# Side-chain replacements in a minibinder against an ester cyclase

The target is an ester cyclase from *Sinomonas mesophila*.

Target sequence: MTVEDVRRLDEDGVAAWDSHDPDRFVGMFADGFEFRESSLPEPLTTTDQVREYMNSWFTAFPDLHVAATDRVISDDSVAGEIEFTGTHTGPLTAGGQQIPATGKSVRSTAAYLFHVKDGKISSFSARPDTMDLMMQLGIMGSPSAGQ

Starting binder sequence: MEPSEEEEKAYRIFMKFYLLAERNGEPIEEIADLHLSMLRIMRKNGFSKEFIERFEKAFSKFSGPDFDRKLEKIRAESS

Folding the sequences together gives this model.
């Protein structure tokens, strides 16, 4: 793939998240893919698992908005950062805890890395800034020195 | 000696990856693989040898025959 082809794939992935379209996102994945997220004990390896993961975020933040901020792209990989916003009106699993709706609005970030093989995503990893998110939700204490 | 604008942006993104990986308690093997992925991306983008070597040195605590083998493969790539 060219760098431009990989850029399009990245933009498409961000758009799938921003439009709450799990089918669009999982359609980008190669057979035998791995999807890792920092809080998960094992990688997700089926499209149903990835769909469920995405839907858990959309349940927690029905108004979720996602935009990429910065990225480094090669002909087979993307390392990037997204910003996400939303209002926490459904249950959320974060930091190994199920957190009932707080009603709080958040603006937080995640780092993501994916590799491409044969025009499809072969591996994807997501690293939400969980500490920042939990502090914004009022779950984790917010010492003045820590902000 | 001075990093390019693109090198500085990449550095900020990469440091966020390491910060989050360490804060989240990710296994050392996954952080080592993350490091290798970043090195490969930098080389593919034509970042200066000096910048890449500084980055390798800052994170050289990753080691072992599997890590070393993967690193040599990245260094040998011509793309």

Every structure and every effect on binding described here is predicted by computation, not measured.

## Glutamine in place of Glu30

In the starting design, the first baseline, binder Glu30 forms a salt bridge with target Arg36. The replacement is predicted to leave binding about the same and is not kept. Gln30 only grazes Arg36, suggesting that the salt bridge contributes little.

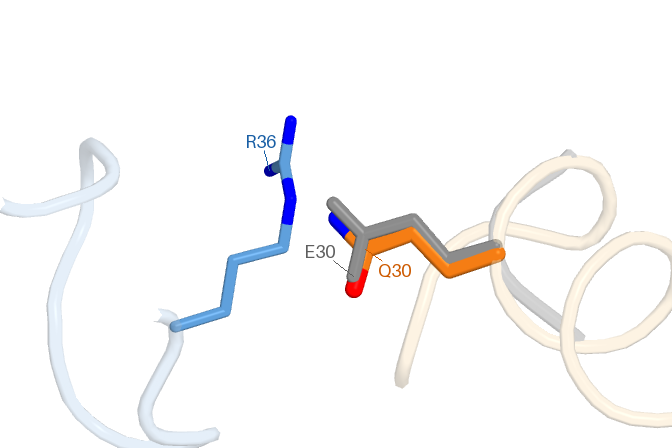
Glutamine (new side chain, orange) in place of Glu30 (old, gray), with Arg36 (target, blue). Throughout, dashed lines are the polar contacts of just the one model drawn; a bond that most other predictions lack is treated as absent in the text.

## Arginine, valine, leucine and lysine in place of Lys16, Leu20, Ile41 and Ser48

Binder Lys16 pairs with target Glu81 and hydrogen-bonds to Thr109. Leu20 rests on target Arg127 and Asp129, Ile41 on target Val72 and Ser77, and Ser48 has no lasting contact. This variant is expected to be a weaker binder and is dropped.

Arg16 keeps the salt bridge but loses the hydrogen bond, while Val20 retains its partners. Leu41 touches more of the target, but binder Leu34 and Met38 lose contacts. Either the missing bond or the altered packing could be responsible.

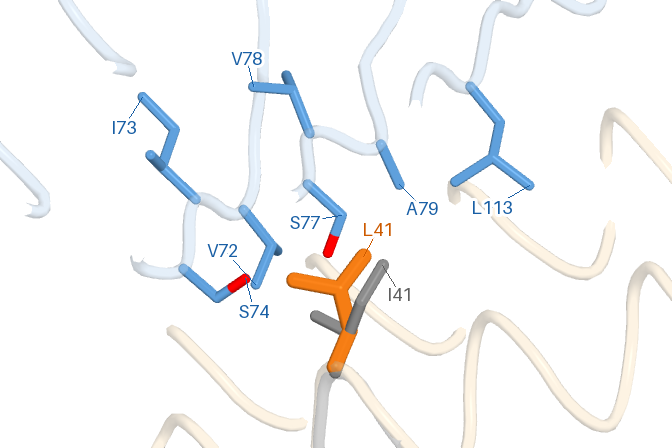
Leucine in place of Ile41, with target Val72, Ser74, Ser77 and Ala79.

## Aspartate in place of Leu34

Binder Leu34 lies against target Arg127. Predicted binding hardly changes, and the baseline stands. Asp34 forms a salt bridge with Arg127, perhaps offset by binder Phe17 losing that arginine and Met38 losing target Leu113.

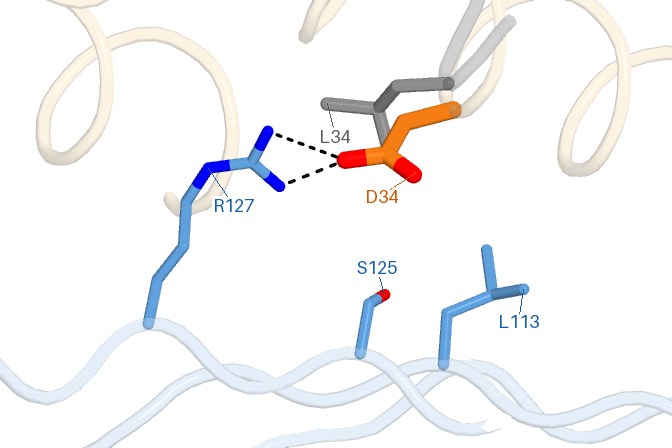
Aspartate in place of Leu34, with target Leu113, Ser125 and Arg127.

## Aspartate, leucine, aspartate and glutamine in place of Glu6, Phe14, Glu30 and Lys44

Binder Glu6 and Phe14 graze target Arg71 and Ala79, respectively. Glu30 pairs with target Arg36, and Lys44 with target Asp75 while resting on Ser74. A large predicted loss rules the variant out. Both salt bridges disappear and Leu14 has no stable contact, though the cost of each change cannot be separated.

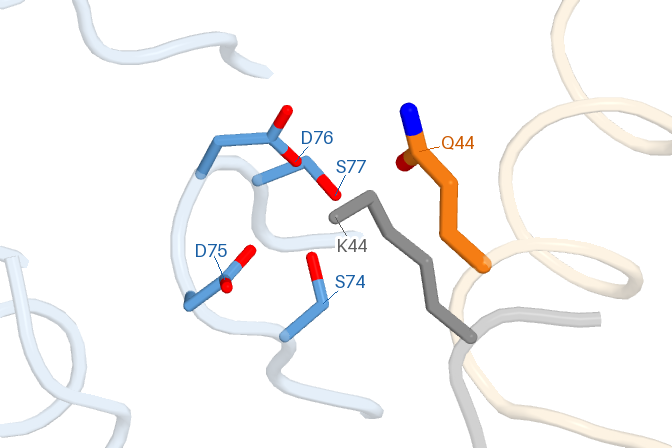
Glutamine in place of Lys44, with target Ser74, Asp75 and Asp76.

## Aspartate in place of Glu30

Binder Glu30, the partner of target Arg36, is now shortened on its own. The predicted effect is negligible, and the baseline stays. Asp30 no longer holds Arg36, so losing this bridge is unlikely by itself to explain the preceding result.

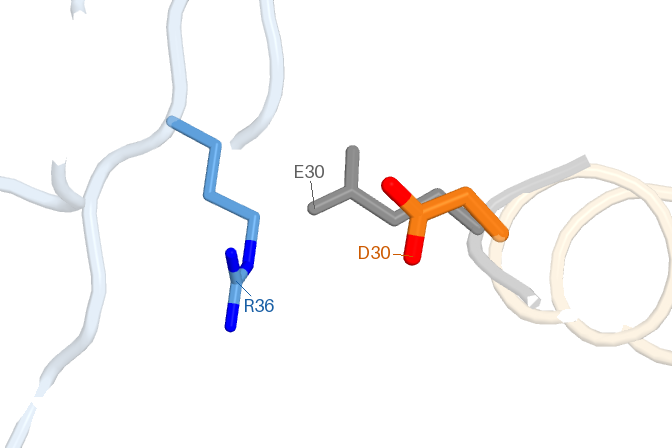
Aspartate in place of Glu30, with target Arg36.

## Phenylalanine, glutamate, aspartate and glycine in place of Ile13, Leu20, Leu34 and Ile41

Binder Ile13 covers target Asp70, Arg71 and Gly80. Both leucines touch target Arg127, and Ile41 meets target Val72 and Ser77. The combination is predicted to impair binding severely and is discarded. No reliable bound arrangement emerges, plausibly because so much nonpolar packing is disturbed at once.

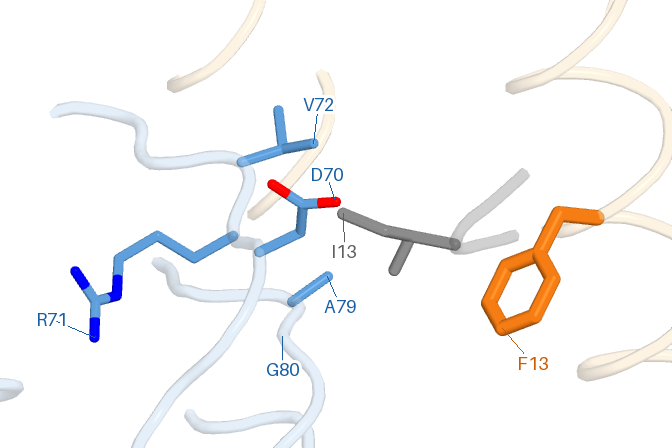
Phenylalanine in place of Ile13, overlaid on the baseline pose, with target Asp70, Arg71 and Gly80.

## Phenylalanine, glutamine, glutamine and methionine in place of Tyr11, Phe17, Glu30 and Ala58

Binder Phe17 spans target Ala79, Ala111, Tyr112, Leu113 and Arg127. Glu30 pairs with target Arg36, while Tyr11 and Ala58 lack stable contacts. This variant is expected to be a stronger binder and becomes the baseline.

Gln17 rests on target Ala111 and hydrogen-bonds to Arg127 and the Tyr112 backbone. Gln30 lies against target Arg36, and Phe11 and Met58 remain unengaged. Binder Ile13 and Phe14 gain packing as Met38 loses some. Satisfying polar groups that a phenyl ring can only cover may explain the gain, but Gln17 is not tested alone.

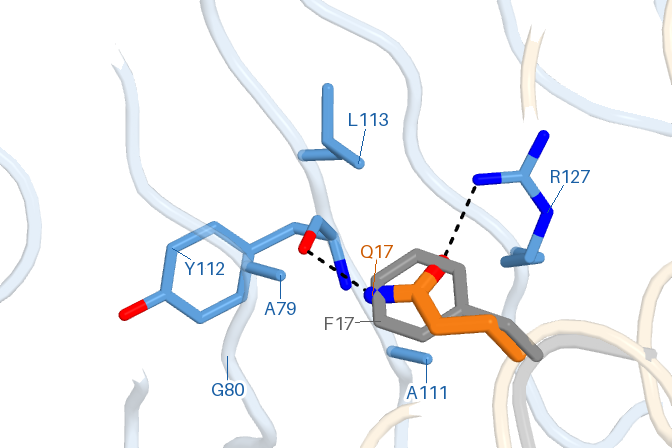
Glutamine in place of Phe17, with target Ala111, Tyr112 and Arg127.

## Leucine in place of Phe14

Binder Phe14 now sits against target Ala79. The replacement is predicted to impair binding, so phenylalanine stays. Leu14 only brushes Ala79, and the smaller side chain probably fills this space less well.

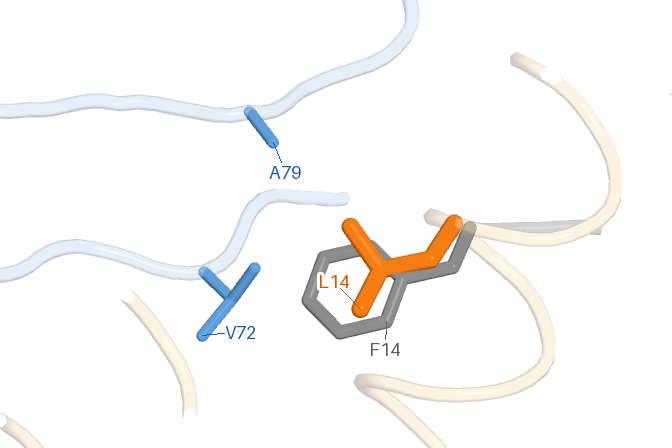
Leucine in place of Phe14, with target Val72 and Ala79.

## Arginine in place of Leu19

Binder Leu19 makes no lasting contact with the target. Neither gain nor loss is predicted, and leucine is retained. Arg19 also finds no partner, which probably explains the indifference.

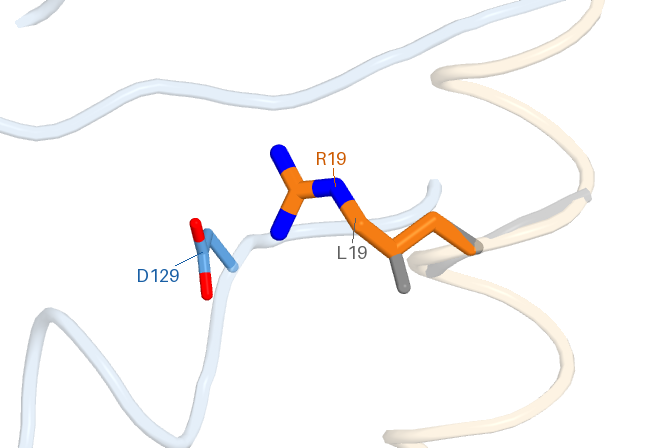
Arginine in place of Leu19, with target Asp129.

## Serine in place of Leu34

Binder Leu34 still leans on target Arg127. The variant is expected to bind about as well as the baseline and is not adopted. Ser34 hydrogen-bonds to Arg127; as with aspartate, a polar interaction seems to stand in for packing without net benefit.

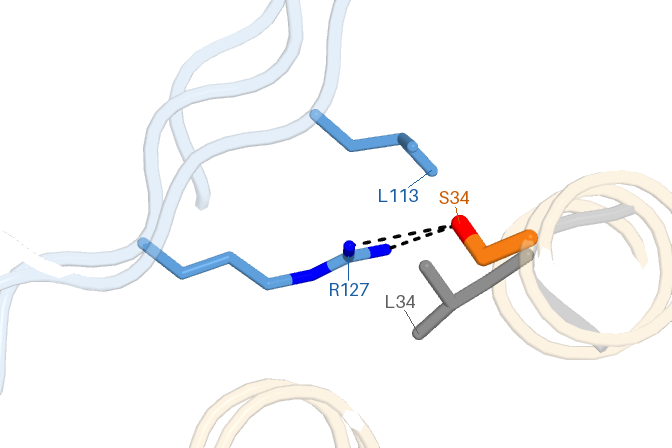
Serine in place of Leu34, with target Leu113 and Arg127.

## Phenylalanine in place of Met42

Met42, in the binder's second helix, has no stable target contact. The replacement is predicted to improve binding and enters the baseline.

Phe42 does not engage the target either. Binder Ala21 and Glu26 gain packing against target Arg127, and Met38 regains target Ala79, while binder Phe14 and Leu34 lose packing. The benefit appears indirect, perhaps from the ring adjusting how the helices sit together.

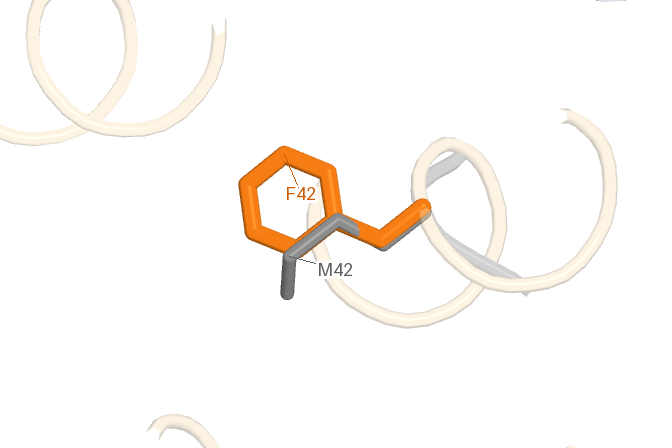
Phenylalanine in place of Met42, with no target residue near enough to draw.

## Tyrosine in place of Lys44

Binder Lys44 touches target Ser74 and forms a salt bridge with Asp75. The result is a predicted loss, and lysine stays. Tyr44 lies against target Val3, Ser74 and Asp75, but the wider contact apparently cannot make up for the charge pair.

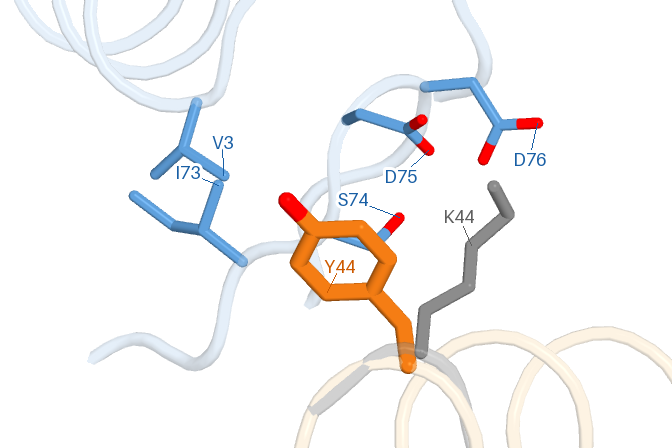
Tyrosine in place of Lys44, with target Val3, Ser74 and Asp75.

## Isoleucine, tryptophan, tyrosine and asparagine in place of Gln17, Ala21, Gln30 and Arg40

Binder Gln17 hydrogen-bonds to target Tyr112 and Arg127. Ala21 touches target Arg127, Gln30 touches target Arg36, and Arg40 pairs with target Asp76. This variant is expected to be a much weaker binder and is set aside.

Ile17 touches Arg127 but cannot form side-chain hydrogen bonds, and Asn40 loses the salt bridge. Trp21 only skims Arg127, while Tyr30 keeps Arg36. The lost polar interactions are likely contributors.

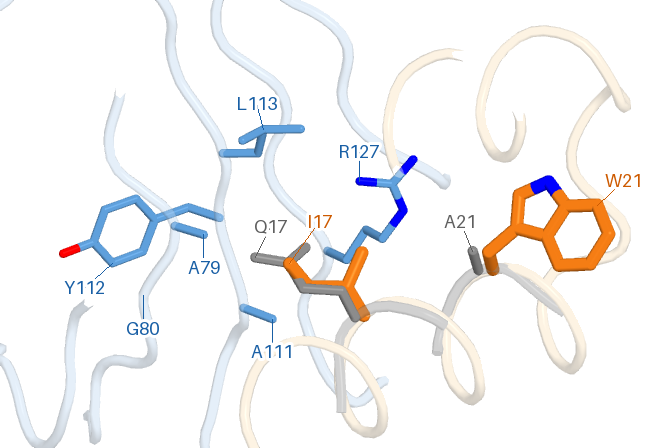
Isoleucine and tryptophan in place of Gln17 and Ala21, with target Ala111, Tyr112 and Arg127.

## Histidine, tyrosine, phenylalanine and glutamine in place of Gln17, Ala21, Asn24 and Arg40

Binder Gln17, Ala21 and Arg40 start with the same contacts as above, and Asn24 hydrogen-bonds to target Ser38 and the Pro128 backbone. The predicted loss is again large, and the baseline holds.

His17 preserves both of glutamine's hydrogen bonds, so the cause may lie elsewhere. Phe24 trades its bonds for packing against target Ser38 and Thr130, Tyr21 scarcely meets target Arg127, and Gln40 loses target Asp76. Both this variant and the previous one add bulk at position 21 and remove the charge at 40.

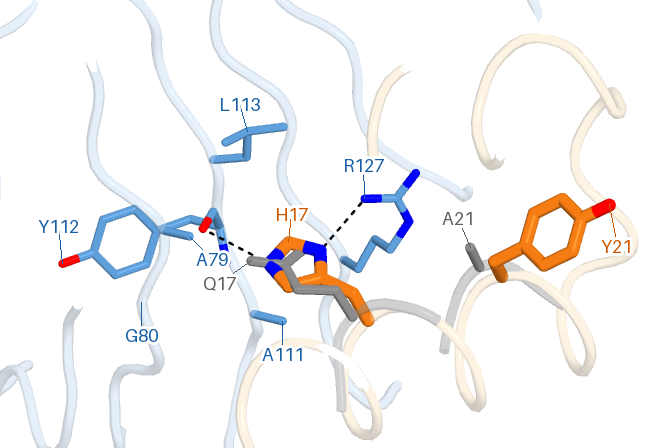
Histidine and tyrosine in place of Gln17 and Ala21, with target Ala111, Tyr112 and Arg127.

## Arginine in place of Leu19, with Phe42 present

Binder Leu19 has no regular target partner in this baseline either. Predicted binding is again essentially unchanged, and the replacement is not kept. Arg19 remains unengaged, consistent with a position outside the interface.

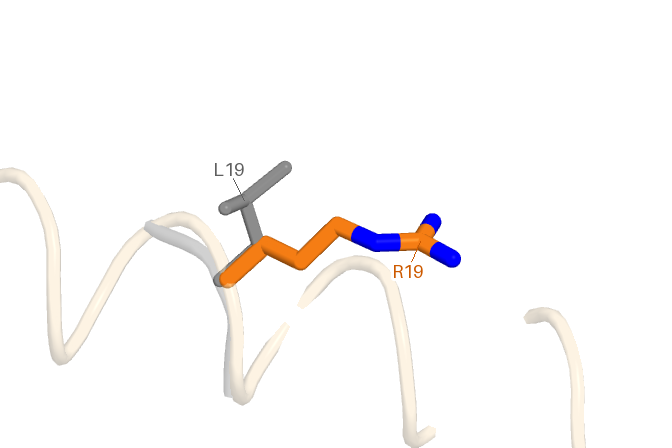
Arginine in place of Leu19, with no target residue near enough to draw.

## Aspartate, methionine, lysine and phenylalanine in place of Gln17, Leu20, Ile41 and Lys44

Binder Gln17 bonds to target Tyr112 and Arg127, and Leu20 covers target Arg127 and Asp129. Ile41 rests on target Val72 and Ser77, and Lys44 pairs with target Asp75. These replacements are predicted to impair binding greatly and are rejected.

The binder shifts on the target. Asp17 forms a salt bridge with Arg127 but loses the backbone bond, and Met20 meets target Ala111 and Asp129. Lys41 leaves Val72 to pair with target Asp76, and Phe44 loses contact. The new salt bridges seemingly cannot compensate for the disrupted fit.

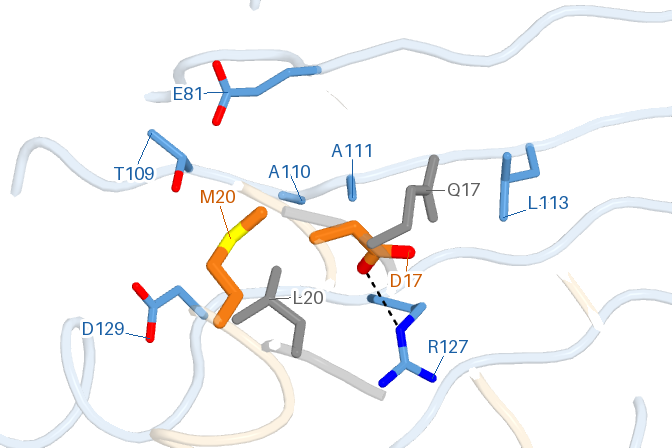
Aspartate and methionine in place of Gln17 and Leu20, with target Ala111, Arg127 and Asp129.

## Asparagine in place of Arg54

Arg54, in the binder's third helix, has no persistent target contact. No appreciable change is predicted, and arginine stays. Asn54 is likewise unengaged, so the interface probably does not depend on this side chain.

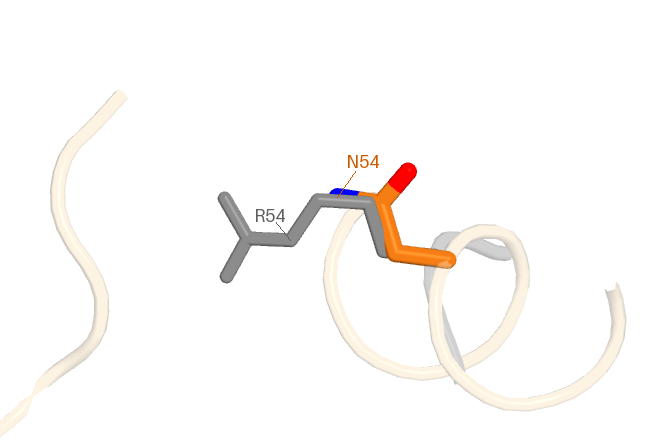
Asparagine in place of Arg54, with no target residue near enough to draw.

## Methionine, alanine, tryptophan and tyrosine in place of Ile13, Gln17, Gln30 and Lys44

Binder Ile13 covers target Asp70, Arg71, Val72 and Ala79. Gln17 bonds to target Tyr112 and Arg127, Gln30 touches target Arg36, and Lys44 pairs with target Asp75. The variant is expected to be a weaker binder and is not carried forward.

Met13 reaches target Gly80 and Glu81, and Trp30 adds target Pro43. However, Ala17 loses both hydrogen bonds and Tyr44 the salt bridge. Tyr44, already unfavorable alone, probably accounts for some of the loss.

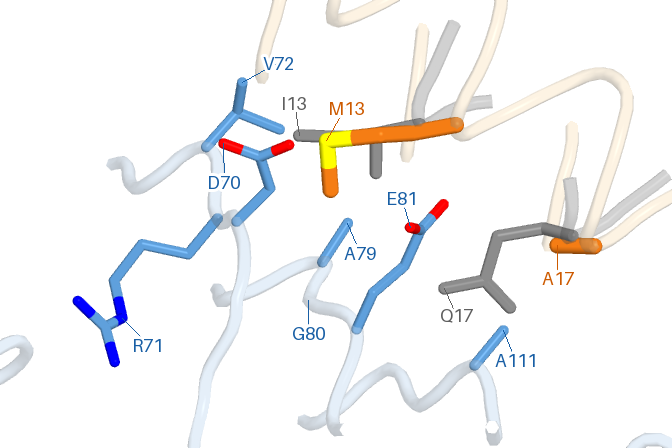
Methionine and alanine in place of Ile13 and Gln17, with target Asp70, Val72, Glu81 and Ala111.

## Threonine, leucine, glutamine and glutamate in place of Ser4, Glu22, Asn24 and Lys73

Of these binder residues, only Asn24 engages the target, bonding to Ser38 and the Pro128 backbone. Binding is predicted to stay level, and the baseline is retained. Gln24 keeps both bonds and adds one to the target Thr130 backbone, while the other three remain unengaged. Either amide appears to suit this site.

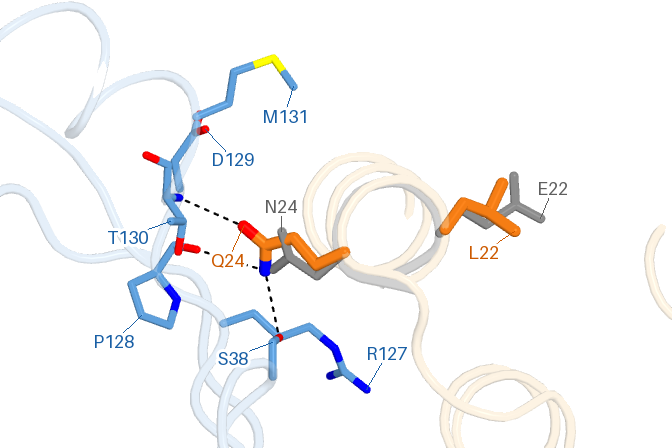
Glutamine and leucine in place of Asn24 and Glu22, with target Ser38, Pro128 and Thr130.

## The final design and what the target favors

The best design by prediction carries phenylalanine in place of Tyr11 and Met42, glutamine in place of Phe17 and Glu30, and methionine in place of Ala58.

Final binder sequence: MEPSEEEEKAFRIFMKQYLLAERNGEPIEQIADLHLSMLRIFRKNGFSKEFIERFEKMFSKFSGPDFDRKLEKIRAESS

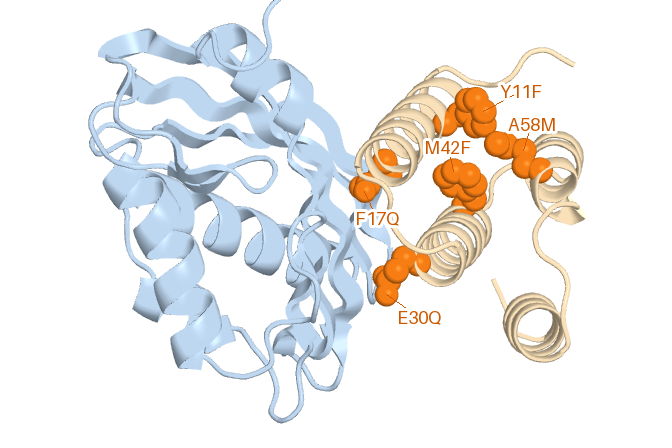
The final complex, with the target pale blue, the binder pale orange and side chains that differ from the start as orange spheres.

The predictions favor nonpolar side chains over the target strands bearing Val72 and Ala79, supplied by binder Ala10, Ile13, Met38 and Ile41. Phenylalanine is preferred to leucine at binder position 14 and to methionine at 42, although the latter makes no direct contact.

Around target Arg127, the favored design combines binder Leu20 and a small Ala21 with a salt bridge from Glu26. Amides at binder positions 17 and 24 reach the target backbone, and positive charges at 40 and 44 complement target Asp76 and Asp75. Among these, only Lys44 is tested alone; the rest are inferred from grouped replacements or modelled contacts.

Binder positions 19, 30, 34 and 54 tolerate the single replacements tried. The predictions argue against trading Lys44 for an aromatic ring and, less certainly, against bulky rings at 21, neutral residues at 40, glycine or lysine at 41, and side chains that cannot hydrogen-bond at 17 or 24.